# A nanobody against a putative cyanobacterial transcriptional regulator

The starting design is a nanobody that sits on a putative transcriptional regulator from Cyanobacteriota, using all three CDRs and some framework.

Target sequence, possibly a single domain: MPQESDKRLTPADLRQRTGLTQVHFAISIGKSPSTITKWEARSSLPRGTPSEIKRMCEAYKCTLDELIEAFEGIDIEPE

Starting nanobody: QVQLQESGGGLVQPGGSLRLSCAASGRTDDAYRMSWFRQAPGKEREFVAVAYITTGITFYADSVQGRFTVSRDDAKNTVYLQMNSLKPEDTAVYYCAIRVRYGSGRYYTYWGQGTQVTVSA

Structure prediction before any mutation:
Amino acid sequence: MPQESDKRLTPADLRQRTGLTQVHFAISIGKSPSTITKWEARSSLPRGTPSEIKRMCEAYKCTLDELIEAFEGIDIEPE
Amino acid sequence: QVQLQESGGGLVQPGGSLRLSCAASGRTDDAYRMSWFRQAPGKEREFVAVAYITTGITFYADSVQGRFTVSRDDAKNTVYLQMNSLKPEDTAVYYCAIRVRYGSGRYYTYWGQGTQVTVSA
């Protein structure tokens, strides 16, 4: 059975759903636009305290699992 | 283990409609998304639609956007695919998939056995 190969949640998907540009989204969470650009290019990961991560989930309107999938998700085969 | 049972496939004329169902059972507590894929003869399996369980986020393949609608019944751990305005190119075996959280940043994806949809005059 092939993996779920072509569609996984991405940081850009999460942001675009908010209706905000990279610049406006960055302002909404207190980050630089280049930070958002790097996140969406998958060239860096967000870091922060638990409250900062919660703020990201609130801004993206997503759960922590969705945030993790978008930035880090790794499929493994079922046993 | 997670078991998926697909149903609702069949033969339909162009322009017709079908509703597919996928019921999940077993260890579903950590499931967070359910999705549909399809595979036509001689082609690779392709994504059709996905529904995220808690937020209700959905995405669709461009080829089905506006014609197919994915939905969930929270109480039954069941995802549906309403397929309208069906075309011959929609002919395929349709597979349900469920993604469950395994650990930090890691997921299992389980697949159903598929249900045949045939769109033919």

Numbering is sequential along each chain, not an antibody scheme. CDR2 lies across target Leu9, Arg17 and Glu66, while binder Arg33, Arg99 and Arg101 form salt bridges to target acids. Every structure and outcome here comes from computation, with nothing measured at the bench.

## CDR3 and the target's tail

Round 1, Y102L+Y108Q, comes out behind the start in the prediction. In CDR3, Tyr108 rests on target Glu77 and Pro78, while Tyr102 has no stable partner. The variant cannot be placed reliably, so blaming the lost Tyr108 ring is a guess.

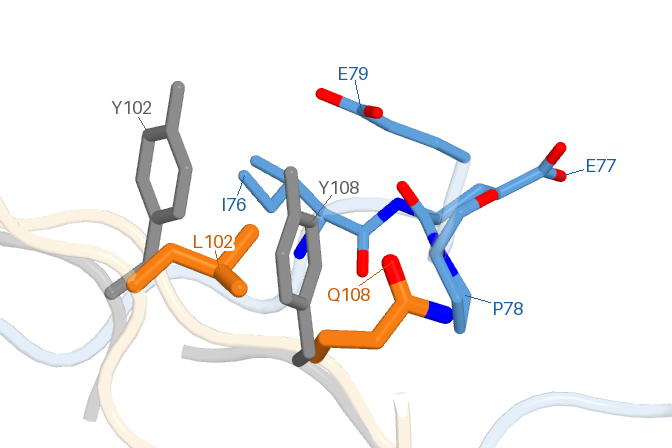
Y108Q and Y102L overlaid on the earlier pose near target Glu77 and Pro78, with old side chains gray, new ones orange and target residues blue. Throughout, dashed lines are the polar contacts of just the one model drawn; some don't hold up in repeat predictions, and the text doesn't count them.

Round 2, Y110E, comes out about level and is not kept. Neither tyrosine nor glutamate engages the target steadily from this CDR3 position.

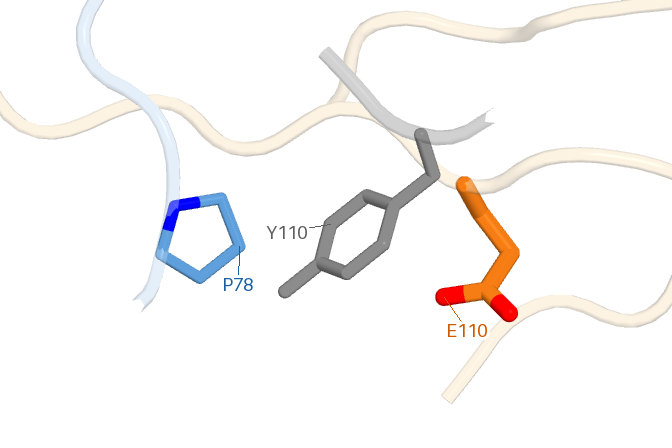
Y110E with target Pro78.

## CDR1 and CDR2 on the acidic helix

With Y52K+R106L, round 3 falls behind. CDR2's Tyr52 lies against target Leu9 and hydrogen-bonds to Glu69, whereas CDR3's Arg106 has no lasting contact. The new pose is uncertain, but lysine's charge may be a poor trade for a ring.

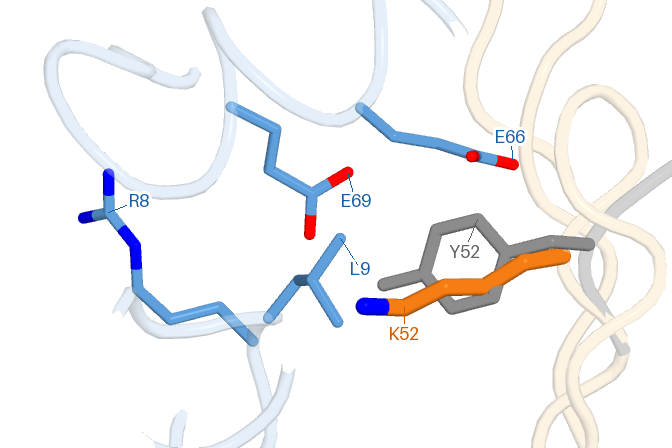
Y52K on the earlier pose, near target Leu9 and Glu69.

Round 4 combines Y32K+S35Y+T55R+I57Y and also trails. Beforehand, binder Tyr32 and Thr55 hydrogen-bond to target Glu69 and Glu66 respectively, Ile57 meets target Arg17, and Ser35 grazes target Glu4. No dependable pose emerges, and the four swaps cannot be separated.

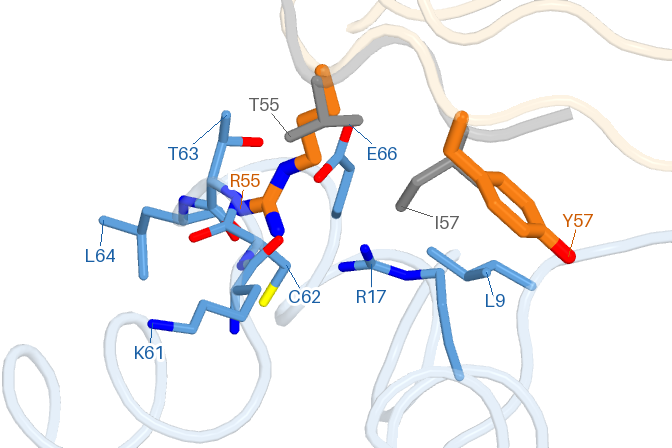
T55R and I57Y on the earlier pose, near target Arg17 and Glu66.

R33N+Y52W comes out behind in round 5. Neutral asparagine cannot replace the salt bridges from CDR1's Arg33 to target Glu4 and Glu69, and tryptophan enlarges the ring beside target Leu9. Either could explain why no convincing pose forms.

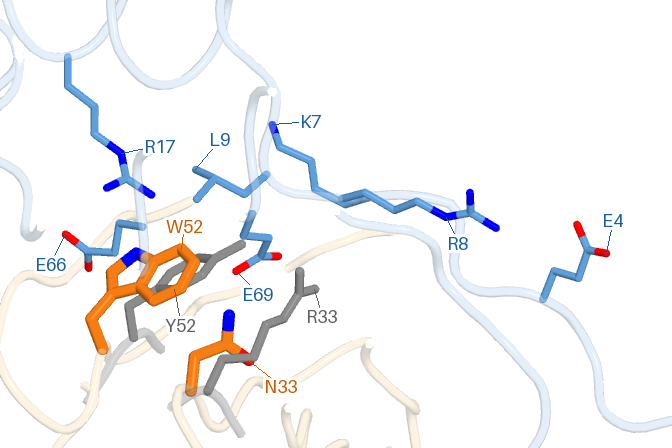
Y52W and R33N with target Glu4, Leu9 and Glu69.

## The base of CDR3

Round 6, T109G, comes out ahead in the prediction and becomes the current lead. Threonine only brushes target Glu4 and Ile76, glycine only brushes Ile76 and Glu79, and binder Tyr32 loses its packing on target Glu69. These contacts don't explain the gain; perhaps glycine lets CDR3 settle more comfortably.

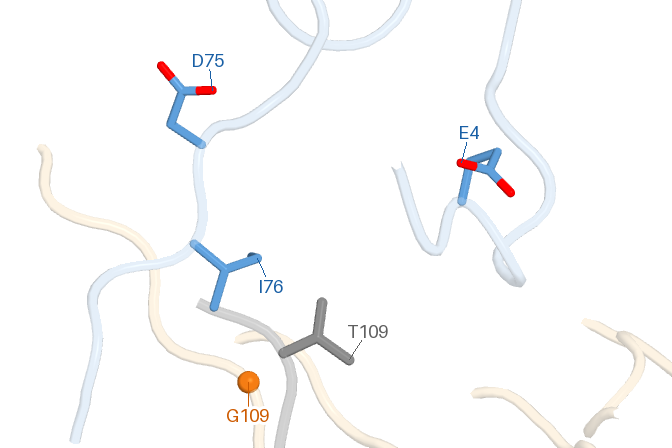
T109G with target Glu4 and Ile76.

## Aromatic residues across the loops

Y32G puts round 7 far behind the current lead. It removes a CDR1 side chain that leans on target Asp65 and hydrogen-bonds to Glu69, and the pose becomes unreliable. This lone swap shows that the prediction depends on Tyr32, though glycine's flexibility may contribute.

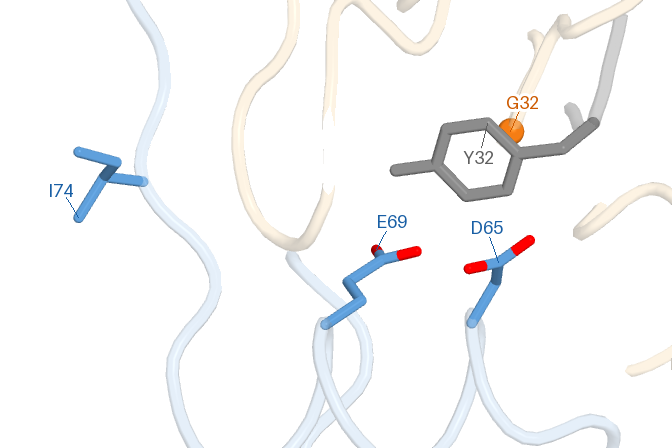
Y32G with target Asp65, Glu69 and Ile74.

Round 8, Y32W+S35D+R106P+Y108F, lands behind. Binder Trp32 keeps the hydrogen bond to target Glu69 but shifts its packing from Asp65 to Ile74. Binder positions 106 and 108 still meet target Glu77, and 35 stays out of steady contact. The shifted ring, added negative charge or stiffer loop could each be responsible.

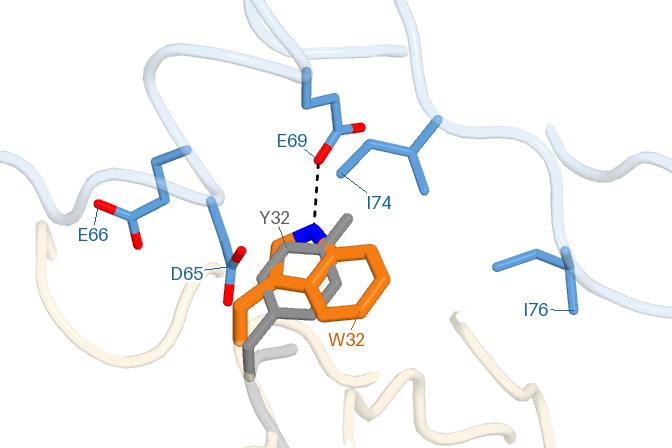
Y32W with target Asp65, Glu69 and Ile74.

In round 9, Y32E+Y52W+T54A+I57V comes out far behind. Both tyrosines bonded to target Glu69 are replaced, and the CDR2 side chains against target Thr63 and Arg17 shrink. Glutamate may be repelled by the acidic helix, but there is no trustworthy pose to check.

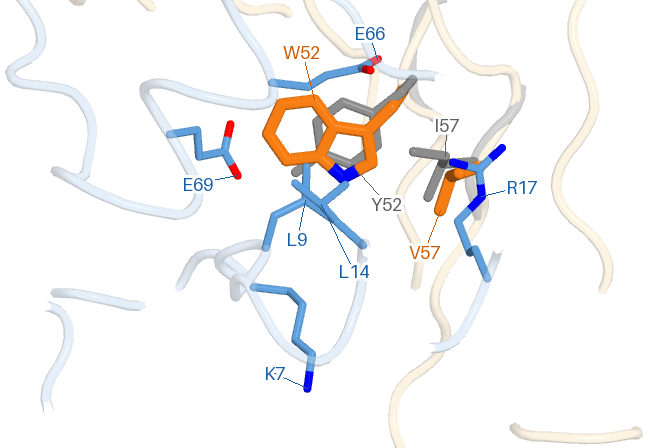
Y52W and I57V on the earlier pose, near target Leu9, Arg17 and Glu69.

Round 10 tries Y107R+Y108A and finishes far behind. CDR3's Tyr107 hydrogen-bonds to target Asp65, lies against Ile74 and pairs backbones with Glu77, which binder Tyr108 also touches. Without both rings the pose is unresolved, suggesting that one or both brace the loop against the target's tail.

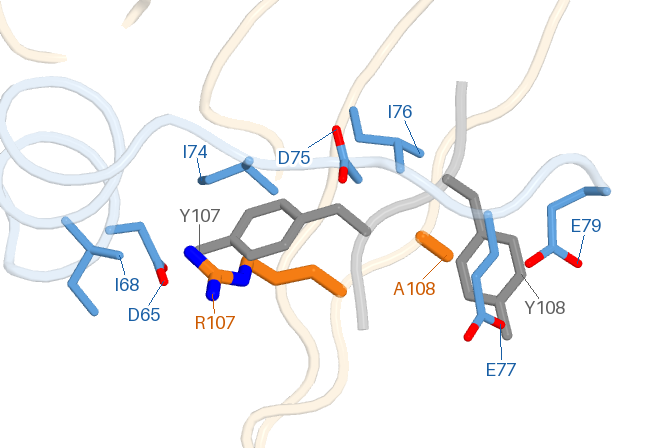
Y107R and Y108A with target Asp65, Ile74 and Glu77.

## CDR2 and the surface around target Leu9

Y52N+T55I leaves round 11 far behind in the prediction. Binder Tyr52 spans target Leu9, Glu66 and Glu69, probably too much for asparagine, while isoleucine lacks the Thr55 hydroxyl that bonds to target Glu66. The variant has no clear pose, and neither swap can be singled out.

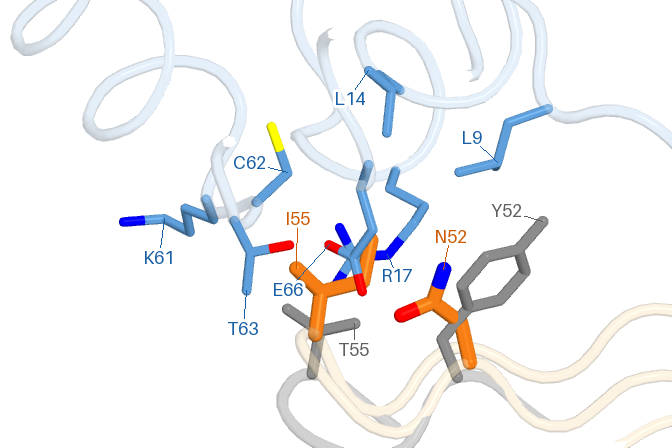
T55I and Y52N on the earlier pose, near target Leu9, Cys62 and Glu66.

Round 12, F59Y, comes out ahead and is carried forward with Gly109. The CDR2 ring keeps its place on target Lys7, Leu9 and Asp13, now also touching Arg8 and hydrogen-bonding to Asp13 and the Arg8 backbone. The added hydroxyl apparently finds polar partners at no cost to packing. Binder Tyr32 and Phe37 gain contacts too.

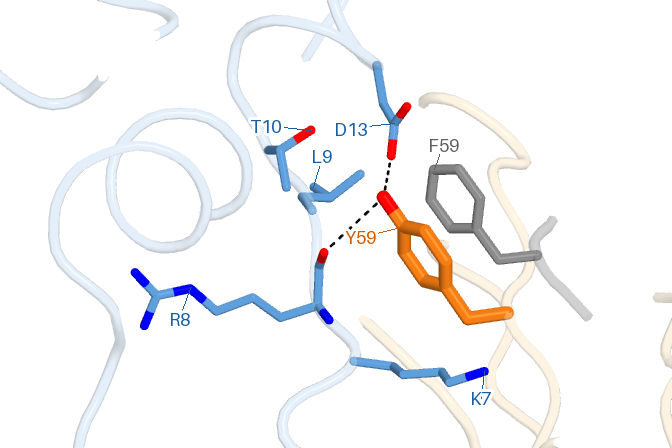
F59Y with target Lys7, Arg8, Leu9 and Asp13.

M34V+T55V moves ahead in round 13, and both swaps join the current lead. Position 34 in CDR1 has no steady target contact either way. Binder Val55 gives up threonine's side-chain hydrogen bond to target Glu66, keeps the backbone bonds to Arg17 and Glu66, and newly reaches Leu9 and Leu14. A methyl plausibly suits those leucines better than a hydroxyl, although Val34 could help indirectly.

Elsewhere, binder Ile53 gains a backbone bond to target Glu66. The design advances despite losing polar links from Tyr32 and Arg99 to target Glu69, and from Tyr59 to target Arg8.

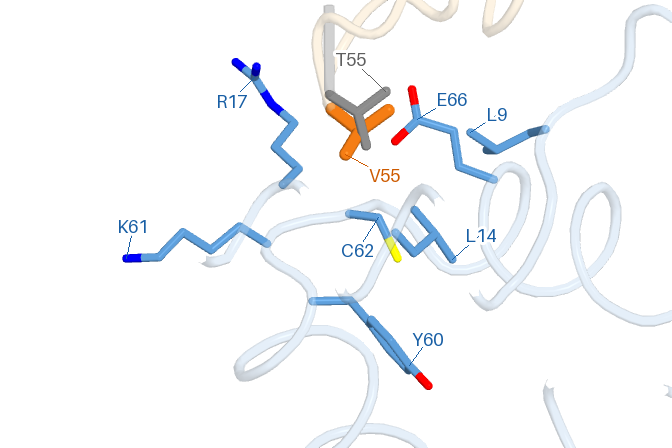
T55V with target Leu9, Leu14, Cys62 and Glu66.

Round 14, T54R, drops far behind. Arginine keeps this CDR2 position's contact with target Thr63 and its backbone bond to Glu66, even adding packing on Glu66. The contacts don't account for the loss.

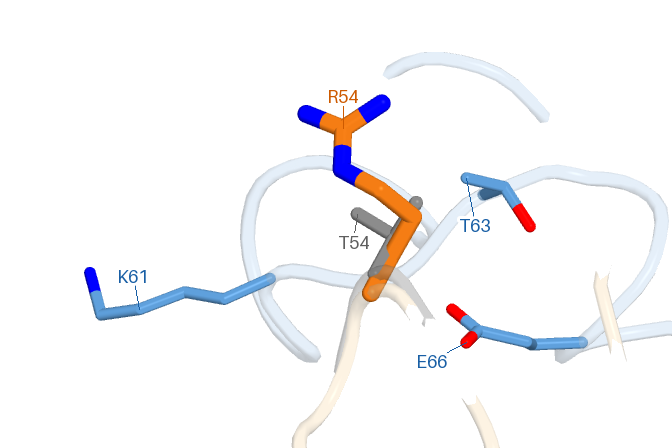
T54R with target Lys61, Thr63 and Glu66.

## The rim and the center of the interface

Round 15, D30H+V50T+Y102G+S104D, comes out ahead, and all four swaps are kept. Before and after, CDR1 position 30 just grazes target Asp65, CDR2 position 50 just grazes target Lys7, and the two CDR3 positions have no stable partners. Removing an acid near Asp65 might ease repulsion, but no swap can be credited individually.

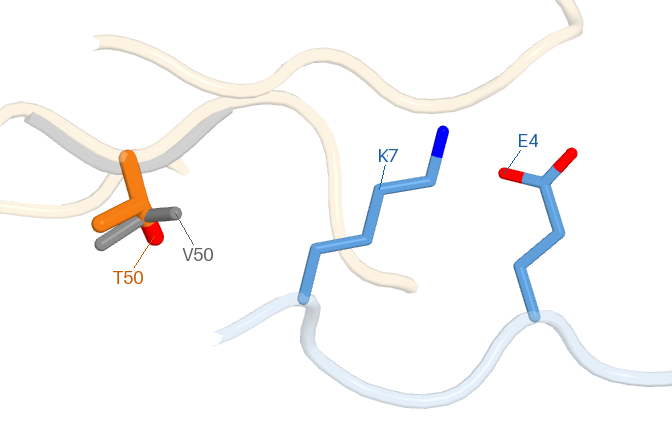
V50T with target Glu4 and Lys7.

In round 16, V55T+G109T restores two starting residues and comes out far behind. Binder Thr55 regains its hydrogen bond to target Glu66 but loses Leu9 and Leu14, while position 109 stays marginal. Binder Ile53 also loses its backbone bond, and Ile57 parts from target Leu14. This fits a preference for nonpolar packing at 55, though losing Gly109, which helped by itself, may share the blame.

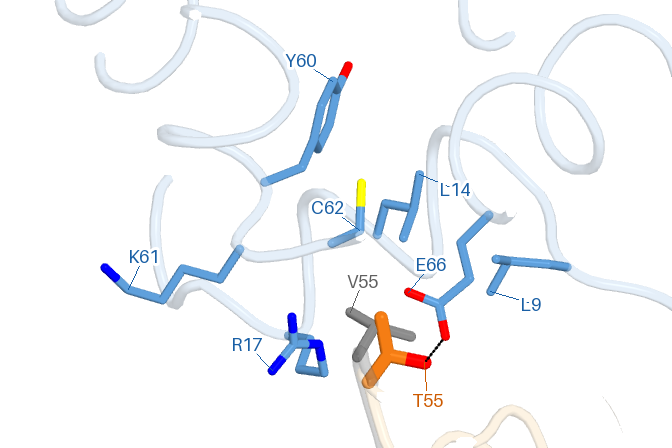
V55T with target Leu9, Leu14 and Glu66.

Y52W alone, in round 17, falls far behind in the prediction. Tryptophan keeps tyrosine's packing and its hydrogen bond to target Glu69, and adds contact with Arg8, but loses the bond to the Leu9 backbone. Binder Val55 also loses touch with target Leu9, and gains by binder Arg33, Arg99 and Trp111 don't compensate. Tyrosine's size and hydroxyl seem specifically suited here, consistent with every replacement tried.

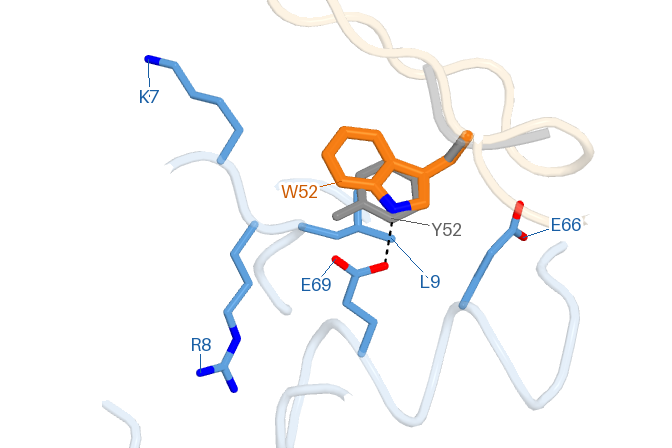
Y52W with target Arg8, Leu9, Glu66 and Glu69.

Round 18, R33L+Y52H+I57F+R101Y, ends far behind. It removes the salt bridges from binder Arg33 to target Asp6 and Glu69, and from Arg101 to target Asp65. It also replaces Tyr52 and enlarges Ile57 beside target Leu9 and Leu14. Lost charge pairing is a plausible cause, but the pose is too uncertain to say.

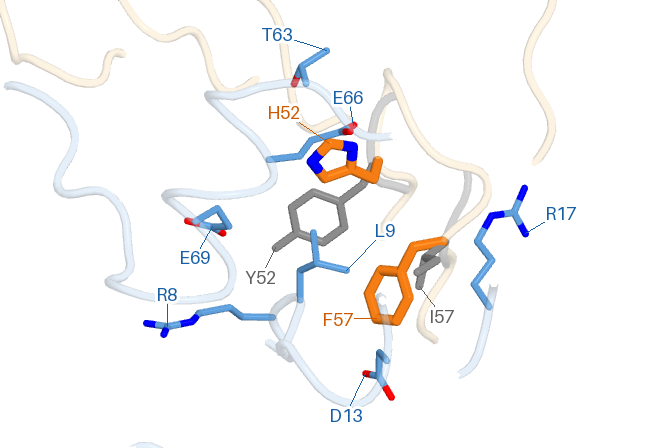
Y52H and I57F on the earlier pose, near target Leu9, Arg17 and Glu69.

## What this target wants

The best design is that of round 15, far ahead of the start and with a confidently predicted interface. It carries D30H+M34V+V50T+T55V+F59Y+Y102G+S104D+G-for-Thr at 109, the last being the T109G swap from round 6.

Final nanobody: QVQLQESGGGLVQPGGSLRLSCAASGRTDHAYRVSWFRQAPGKEREFVATAYITVGITYYADSVQGRFTVSRDDAKNTVYLQMNSLKPEDTAVYYCAIRVRGGDGRYYGYWGQGTQVTVSA

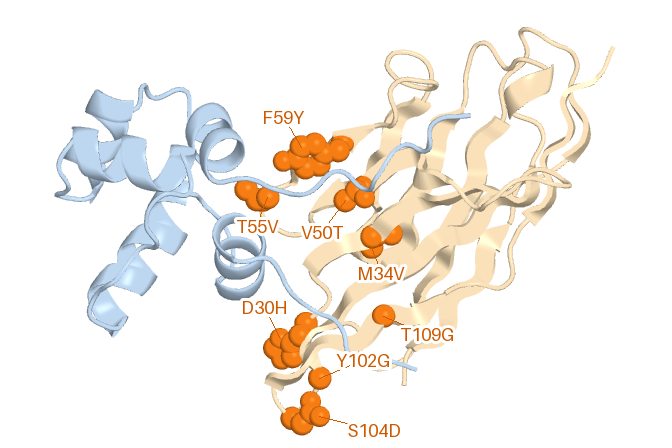
The final complex, with the target pale blue, the binder pale orange and side chains changed from the start as orange spheres.

The predictions favor a CDR2 fitted closely around target Leu9 and Leu14. That means tyrosines at binder positions 52 and 59, combining packing with hydrogen bonds, and compact nonpolar side chains at 55 and 57, though those two were never changed alone. Along the acidic helix and tail, the favored designs keep binder Tyr32, Tyr107 and Tyr108 for packing, Arg33 and Arg101 for salt bridges, and glycine at 109.

The clearest things to avoid are tryptophan at 52, glycine at 32 and arginine at 54, each a large predicted loss by itself. Despite the target's acidity, every variant that introduces lysine or arginine comes out behind, so the predictions favor local fit over simply adding positive charge.